# Refining a minibinder against a Gemmata DUF4259 protein

The target was a DUF4259 domain-containing protein from Gemmata.

Target sequence: MGRWGTDTFQSDDACEYACGLARQLVAELDRFAADPELNVHDVDDEVAARLVVLAFLVERCRAHVDAAIVARWSARFLGVCDSDEGLDSYYRDEDVAPRRASIAAPLEAMQQRAG

Starting binder: SSSSSLATILIKLLKVIVRLFGDEDDEESLEYLPEILEAFKGYAGVSEELFEQAVELIERVNEARESGEDAEEAIEEFREFVEALKAEAEKRSS

Predicted structure:
């Protein structure tokens, strides 16, 4: 807010779209985190894609995210990645650490921004 | 969780990008958009051709602005592309 020295209709519209999408993504990520059936395929696909978009909205579109929630997501989603049936159950050994890092990166970025 | 859900998220992200085109003070954010779209295409279940078209249109907007040319035609083409994607996603959900 405050671009051009005053608020504009266009800045408010962009913020509204970004905030709405961010709220949707937060709700969906919370549902994944709460799902006792959550598996590494869900994290590697549905969760990872949502984390990338949400991190973009937080970093570039000033969407808000609660630091405590991001910390819980990190513990839950990376915990699934590190489990016995996690990333090493279907990625080649050389690909496990890079893939884990790419899933963690948007979480780390949001944690720094939220904090 | 389904591919249509990720396609809907992609369409909403593209609508955010259209709004950012209308705010020239966020030009630095526009430089990241091709990279974000490329990273996202593997998850969304949308054809590689459609992603490449979106990236190409964004690059045309950036090139027009950098050269001092009017980017309005490229921005309008991008808006039309987003509407076509939305219509396509709605058809597939029926």
């Amino acid at each position: 807010m405050g671009r051009w020295g005053t608020d504009t209709f266009q800045s408010d519209d962009a913020c509204e779209y970004a905030c709405g999408l961010a709220r949707q993504l937060v709700a969906e990520l919370d549902r994944f985190a709460a799902d006792p059936e959550l598996n590494v395929h869900d994290v590697d696909d549905e969760v990872a894609a949502r984390l990338v978009v949400l991190a973009f909205l937080v970093e570039r579109c000033r969407a808000h995210v609660d630091a405590a929630i991001v910390a819980r997501w990190s513990a839950r989603f990376l915990g699934v990645c590190d489990s016995d049936e996690g990333l090493d159950s279907y990625y080649r050994d050389e690909d496990v650490a890079p893939r884990r890092a790419s899933i963690a990166a948007p979480l780390e970025a949001m944690q720094q921004r939220a904090g | 969780s389904s591919s249509s859900s990720l396609a809907t998220i992609l369409i909403k992200l593209l609508k955010v990008i259209v709004r950012l085109f209308g705010d020239e003070d966020d030009e630095e954010s526009l430089e990241y958009l091709p990279e974000i779209l490329e990273a996202f295409k593997g998850y969304a279940g949308v054809s590689e051709e459609l992603f490449e078209q979106a990236v190409e249109l964004i690059e045309r907007v950036n090139e027009a602005r950098e050269s001092g040319e009017d980017a309005e035609e490229a921005i309008e083409e991008f808006r039309e592309f987003v509407e076509a994607l939305k219509a396509e996603a709605e058809k597939r959900s029926s």

All structures and effects on binding described here were inferred by computation, not observed in experiments.

## Helix 1 and the loop that follows

The first step made the change G22E in the binder's helix 1, where the glycine had no lasting contact with the target. The modelled interface improved, and this design became the incumbent. E22 made no stable contact either, but binder K12, Y32 and I36 gained packing against target Y17, F56 and V52, respectively. Replacing a flexible glycine may have steadied the helix.

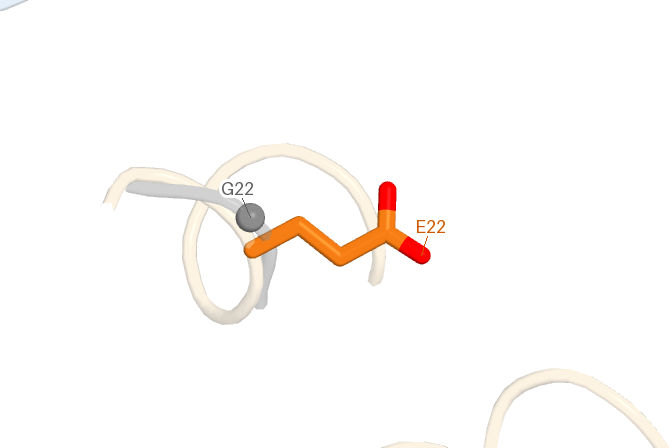
G22E, with the old residue in gray and the new in orange; target residues, blue in close-ups, are too distant to appear here. In every panel, a dashed line is a polar contact in that particular model; a bond that most other predictions lack is treated as absent in the text.

Next came L6F+E24D. Binder L6 rested against target A49, while loop residue E24 had no regular partner. The modelled interface deteriorated sharply, and both changes were discarded. The binder could not be placed reliably, so crowding by the phenylalanine ring was only a possible explanation.

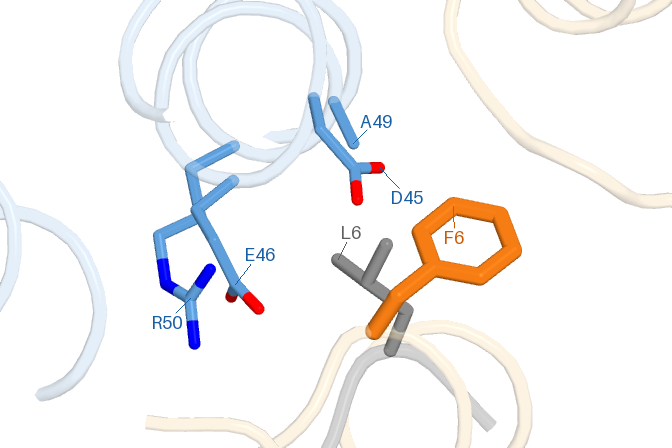
L6F with target D45, E46, A49 and R50.

L13D+V16L+R19H altered one face of helix 1. L13 had touched target V53 and F56, V16 had met target Y17, A18 and L57, and R19 had lain along target A14 and Y17. The incumbent stayed, as the modelled interface deteriorated greatly. No dependable pose emerged. Burying a charged aspartate against hydrophobic residues was a plausible cause, though it was not tested alone.

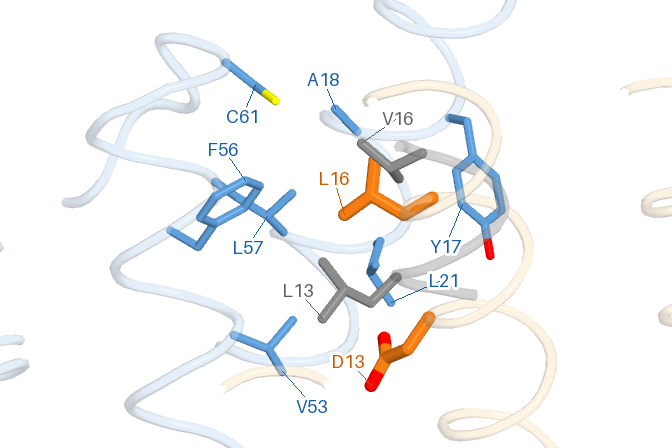
V16L and L13D with target Y17, A18, V53, F56 and L57.

K12L+E22P+S29L followed. Binder K12 packed against target Y17 and L21 and hydrogen-bonded to Q24; binder E22 had no steady partner, and S29 grazed target R60. A large deterioration of the modelled interface ruled this set out. The binding arrangement was uncertain, but leucine cannot make the lysine's side-chain hydrogen bond, and proline may have distorted the helix end.

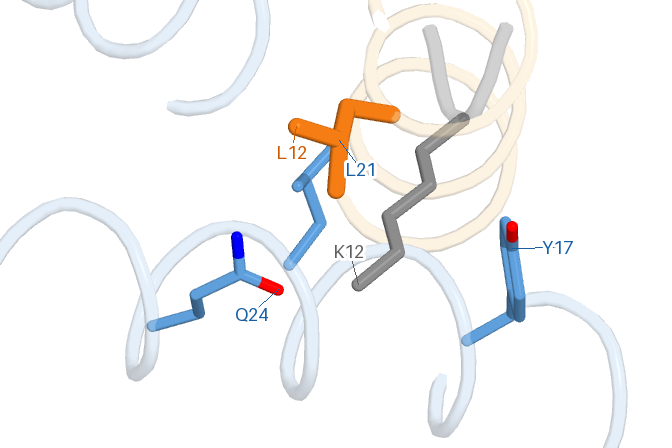
K12L, laid onto the earlier design's pose, with target Y17, L21 and Q24.

L13F+R19M replaced the leucine on target V53 and F56 and the arginine on target A14 and Y17. The modelled interface improved, and both changes were carried forward. F13 and M19 kept the same partners, while binder I9 lost target V53. The ring may have filled the hydrophobic patch better, or methionine may have supplied packing without an unpaired charge; their contributions were not separated.

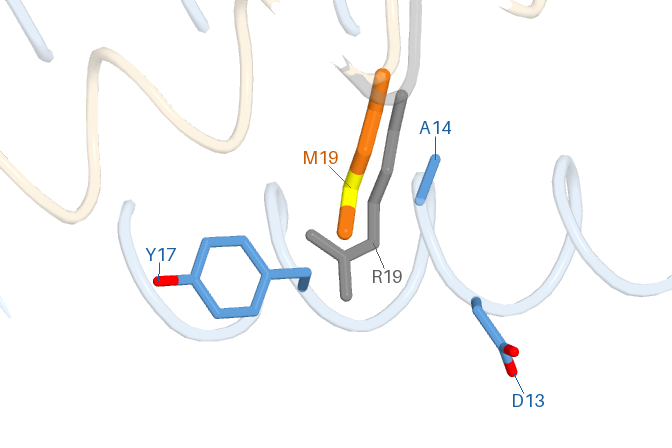
R19M with target D13, A14 and Y17.

In I17L+S29E, the isoleucine had touched target F56 and the serine had only brushed target R60. The modelled interface held about level, so the incumbent remained. L17 still met F56, and E29 found no lasting partner. Binder L30 and Y32 gained target F56 and E59, respectively, while binder V16 lost target A18 and binder L33 lost F56. These shifts may have cancelled out.

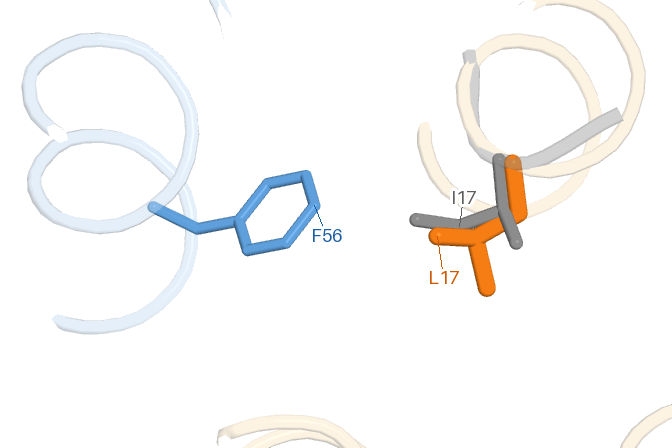
I17L with target F56.

## The N-terminal end and its neighbours

S2P+T8A+K15T changed two residues without stable target contacts, along with K15, which leaned on target Y17. With this trio the modelled interface improved, giving a new incumbent. P2 just reached target R31, A8 stayed unengaged, and T15 kept Y17, while binder I9 lost target R50. These contacts did not explain the gain.

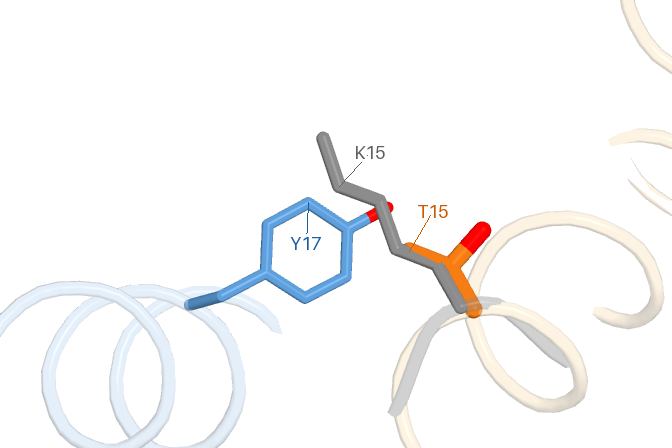
K15T with target Y17.

P2S then reversed one of those changes, removing the proline that skimmed target R31. The modelled interface was essentially unchanged, and P2 stayed. S2 had no steady contact, binder S3 traded packing on target E28 for a hydrogen bond to R31, and binder I9 regained target R50. The earlier gain therefore probably came from T8A, K15T or both.

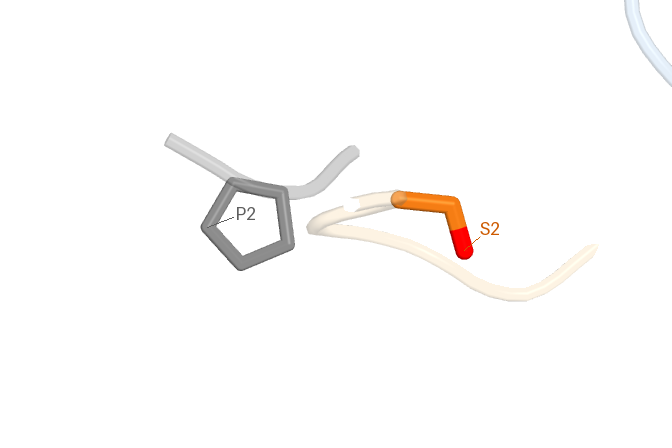
P2S, with no target residue near enough to draw.

I9Y replaced a helix 1 isoleucine that sat against target L25. The modelled interface deteriorated severely, and the change was dropped. No trustworthy pose was found. Tyrosine might have been too bulky here, or its hydroxyl costly to bury.

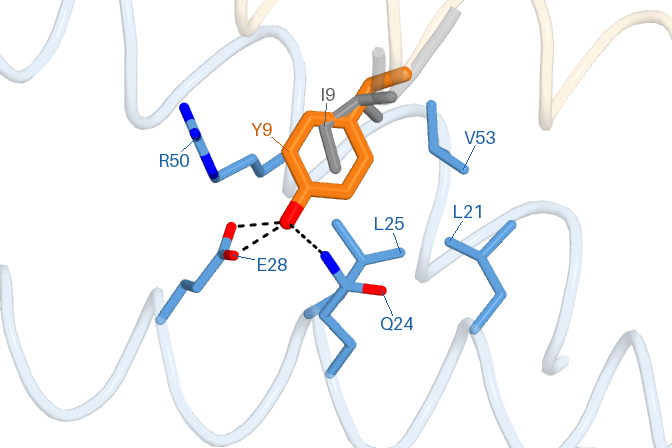
I9Y with target L21, Q24, L25, E28, R50 and V53.

I9F put a ring without the hydroxyl at the same position, next to target L25. Again the modelled interface deteriorated sharply, leaving the incumbent in place. Binder F9 reached target L21, L25, R50 and V53, but binder S3 lost its packing on target E28, and binder S4 lost hydrogen bonds to target Q24 and E28. Bulk thus seemed the problem shared by both rings: extra local contacts may have come at the cost of displacing the N-terminal loop.

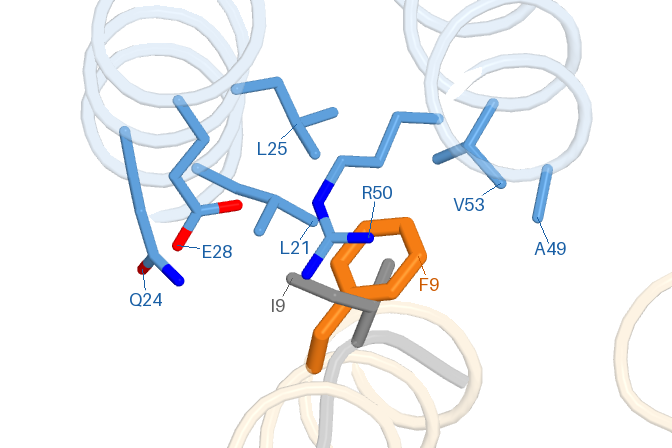
I9F with target L21, Q24, L25, E28, A49, R50 and V53.

L6Y+I36V involved the leucine touching target E46 and a helix 2 isoleucine touching target V52 and F56. The modelled interface deteriorated, and neither change was kept. Y6 packed against target D45 and E46 and hydrogen-bonded to the E46 backbone, while V36 retained only V52. Binder I9 gained target R50 and binder L20 gained target F9, but S3 and S4 lost the same contacts as with I9F. The disturbed loop, the thinner packing on F56, or both could have outweighed the gains.

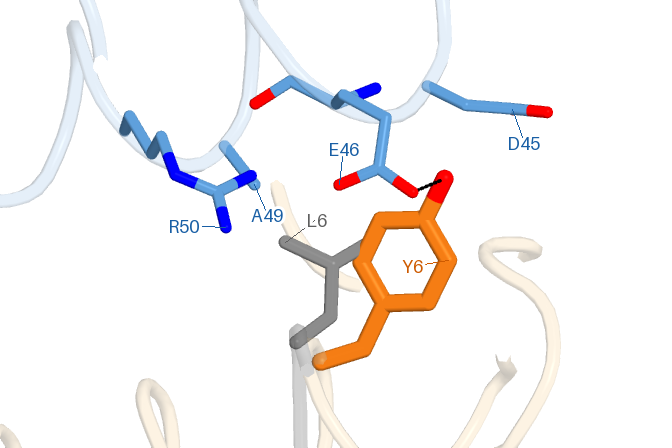
L6Y with target D45, E46, A49 and R50.

I9V+Y43L changed the isoleucine on target L25 and a loop tyrosine on target D45. The pair improved the modelled interface and entered the incumbent. Both new residues kept those partners, while binder I17 lost target F56. A compact residue at position 9 fitted the idea of limited room there, but the contacts gave no clear reason, and Y43L could equally have been responsible.

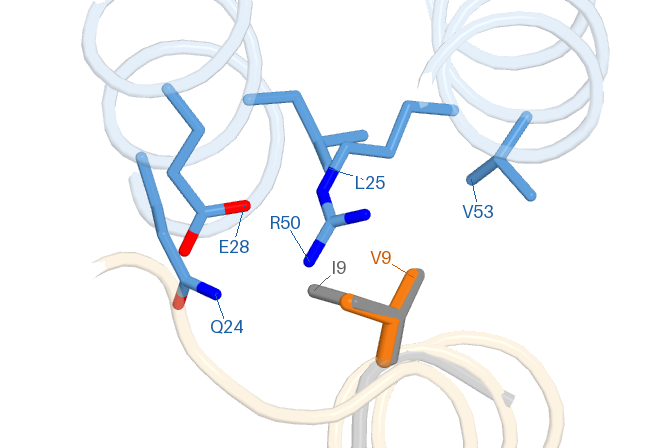
I9V with target Q24, L25, E28, R50 and V53.

## The outer surface and the patch around target F56 and R60

E80K+S94Q altered helix 4 and the binder's C-terminus, at positions with no stable target contact. The modelled interface stayed much the same, and the pair was not adopted. The new residues also made no steady contact, which probably explained the lack of effect.

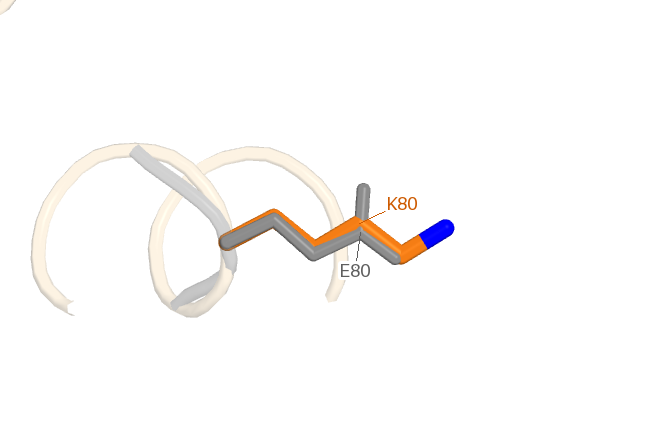
E80K, with no target residue within drawing range.

L33M exchanged a helix 2 leucine that lay against target F56. The modelled interface deteriorated, so leucine was retained. M33 still touched F56, and binder I17 regained it, leaving no lost contact to blame. Branched leucine may have fitted the ring better than the more flexible methionine.

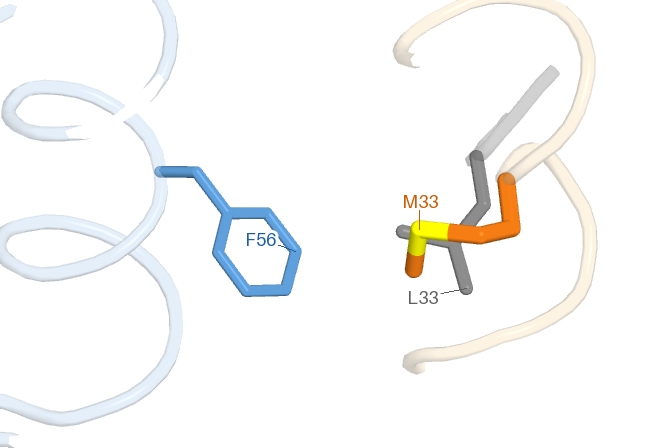
L33M with target F56.

Before L20M+A44P, binder L20 contacted target F9, F56, R60 and C61, while binder A44 had no regular partner. Little changed in the quality of the modelled interface, and the incumbent stood. M20 kept only F9 and F56, and P44 remained unengaged. The two aromatic contacts may have been the ones that mattered most at position 20.

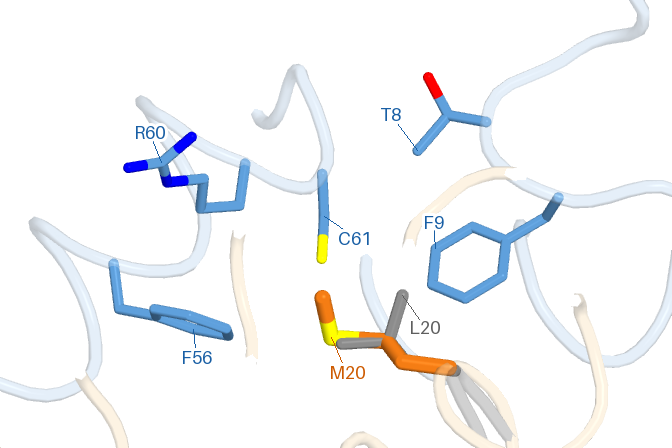
L20M with target T8, F9, F56, R60 and C61.

S29E+A44P combined two loop changes at positions that had no lasting target contact in the incumbent. The modelled interface was about as good as before, and neither was carried forward. E29 formed a salt bridge with target R60, while P44 again found no partner. A surface salt bridge may barely repay the cost of taking water from its charges.

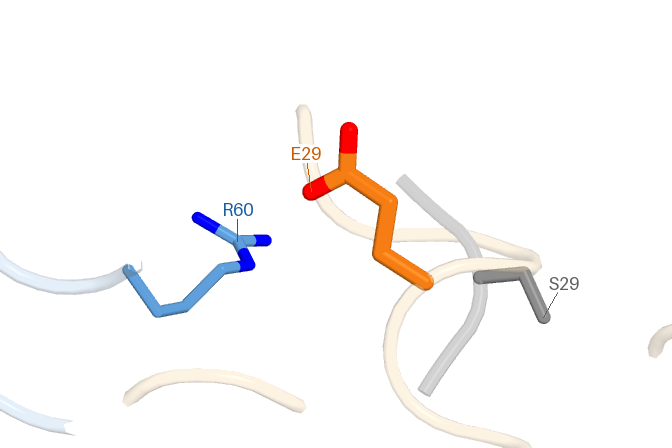
S29E with target R60.

## The loop beside target E28

S3D+S4K+L6W returned to the binder's N-terminus. S3 packed against target E28 and F32 and hydrogen-bonded to R31. S4 hydrogen-bonded to target Q24 and E28, with backbone bonds to E28 and R50, and L6 touched target E46. The modelled interface deteriorated greatly, and the set was rejected. D3 and K4 held no stable contacts, and W6 only grazed E46 and R50. Binder V16 and L20 also lost target A18 and C61, respectively. Losing the serines' bonds, adding a large ring, or both may have shifted helix 1.

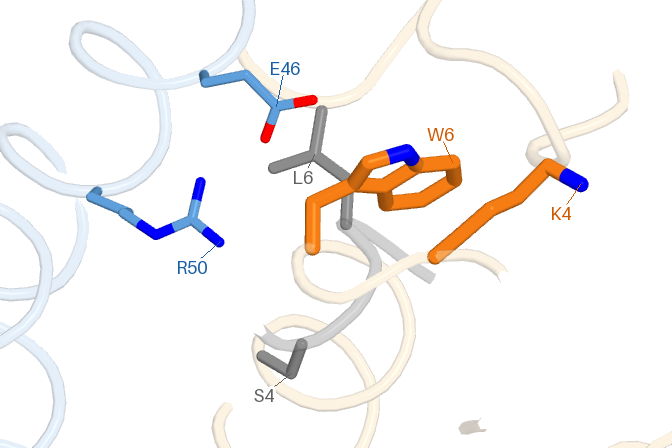
S4K and L6W with target E46 and R50, the old binder laid onto the new pose.

## What this target wants from a binder

The best design was the incumbent established by I9V+Y43L, carrying S2P+T8A+I9V+L13F+K15T+R19M+G22E+Y43L in all. Its modelled interface was greatly improved over the start and was predicted with confidence.

Final binder: SPSSSLAAVLIKFLTVIVMLFEDEDDEESLEYLPEILEAFKGLAGVSEELFEQAVELIERVNEARESGEDAEEAIEEFREFVEALKAEAEKRSS

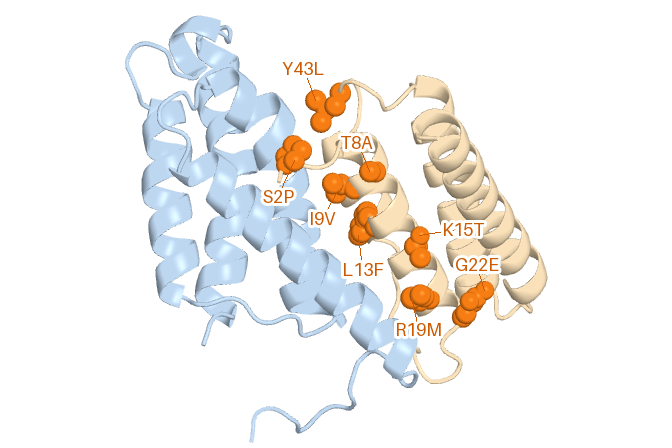
The final complex, with the target pale blue, the binder pale orange and side chains that differ from the start as orange spheres.

The predictions favored a largely hydrophobic face on helix 1: compact V9 on target L25, F13 on target V53 and F56, V16 on target Y17, A18 and L57, M19 on target A14 and Y17, and leucine or methionine at position 20 on target F9 and F56. From helix 2, Y32, L33 and I36 also covered target F56, with leucine preferred to methionine at position 33, while A39 and F40 lay over target A49, V52 and V53. Binder L6 and L43 supplied aliphatic packing against target E46 and D45.

Polar contacts bordered this core in the favored model. Small serines at binder positions 3 and 4 hydrogen-bonded to target Q24, E28, R31 and R50, binder K12 bonded to target Q24, and binder D26 paired with target R60. A salt bridge to R60 from position 29 brought no evident benefit.

The predictions argued most clearly against aromatic rings at binder position 9. Rings at position 6, aspartate at 13, leucine at 12, proline at 22 and charged replacements for S3 and S4 also looked risky, although each was tried only alongside other changes. Added bulk near the start of helix 1 was disfavored even when it made new contacts.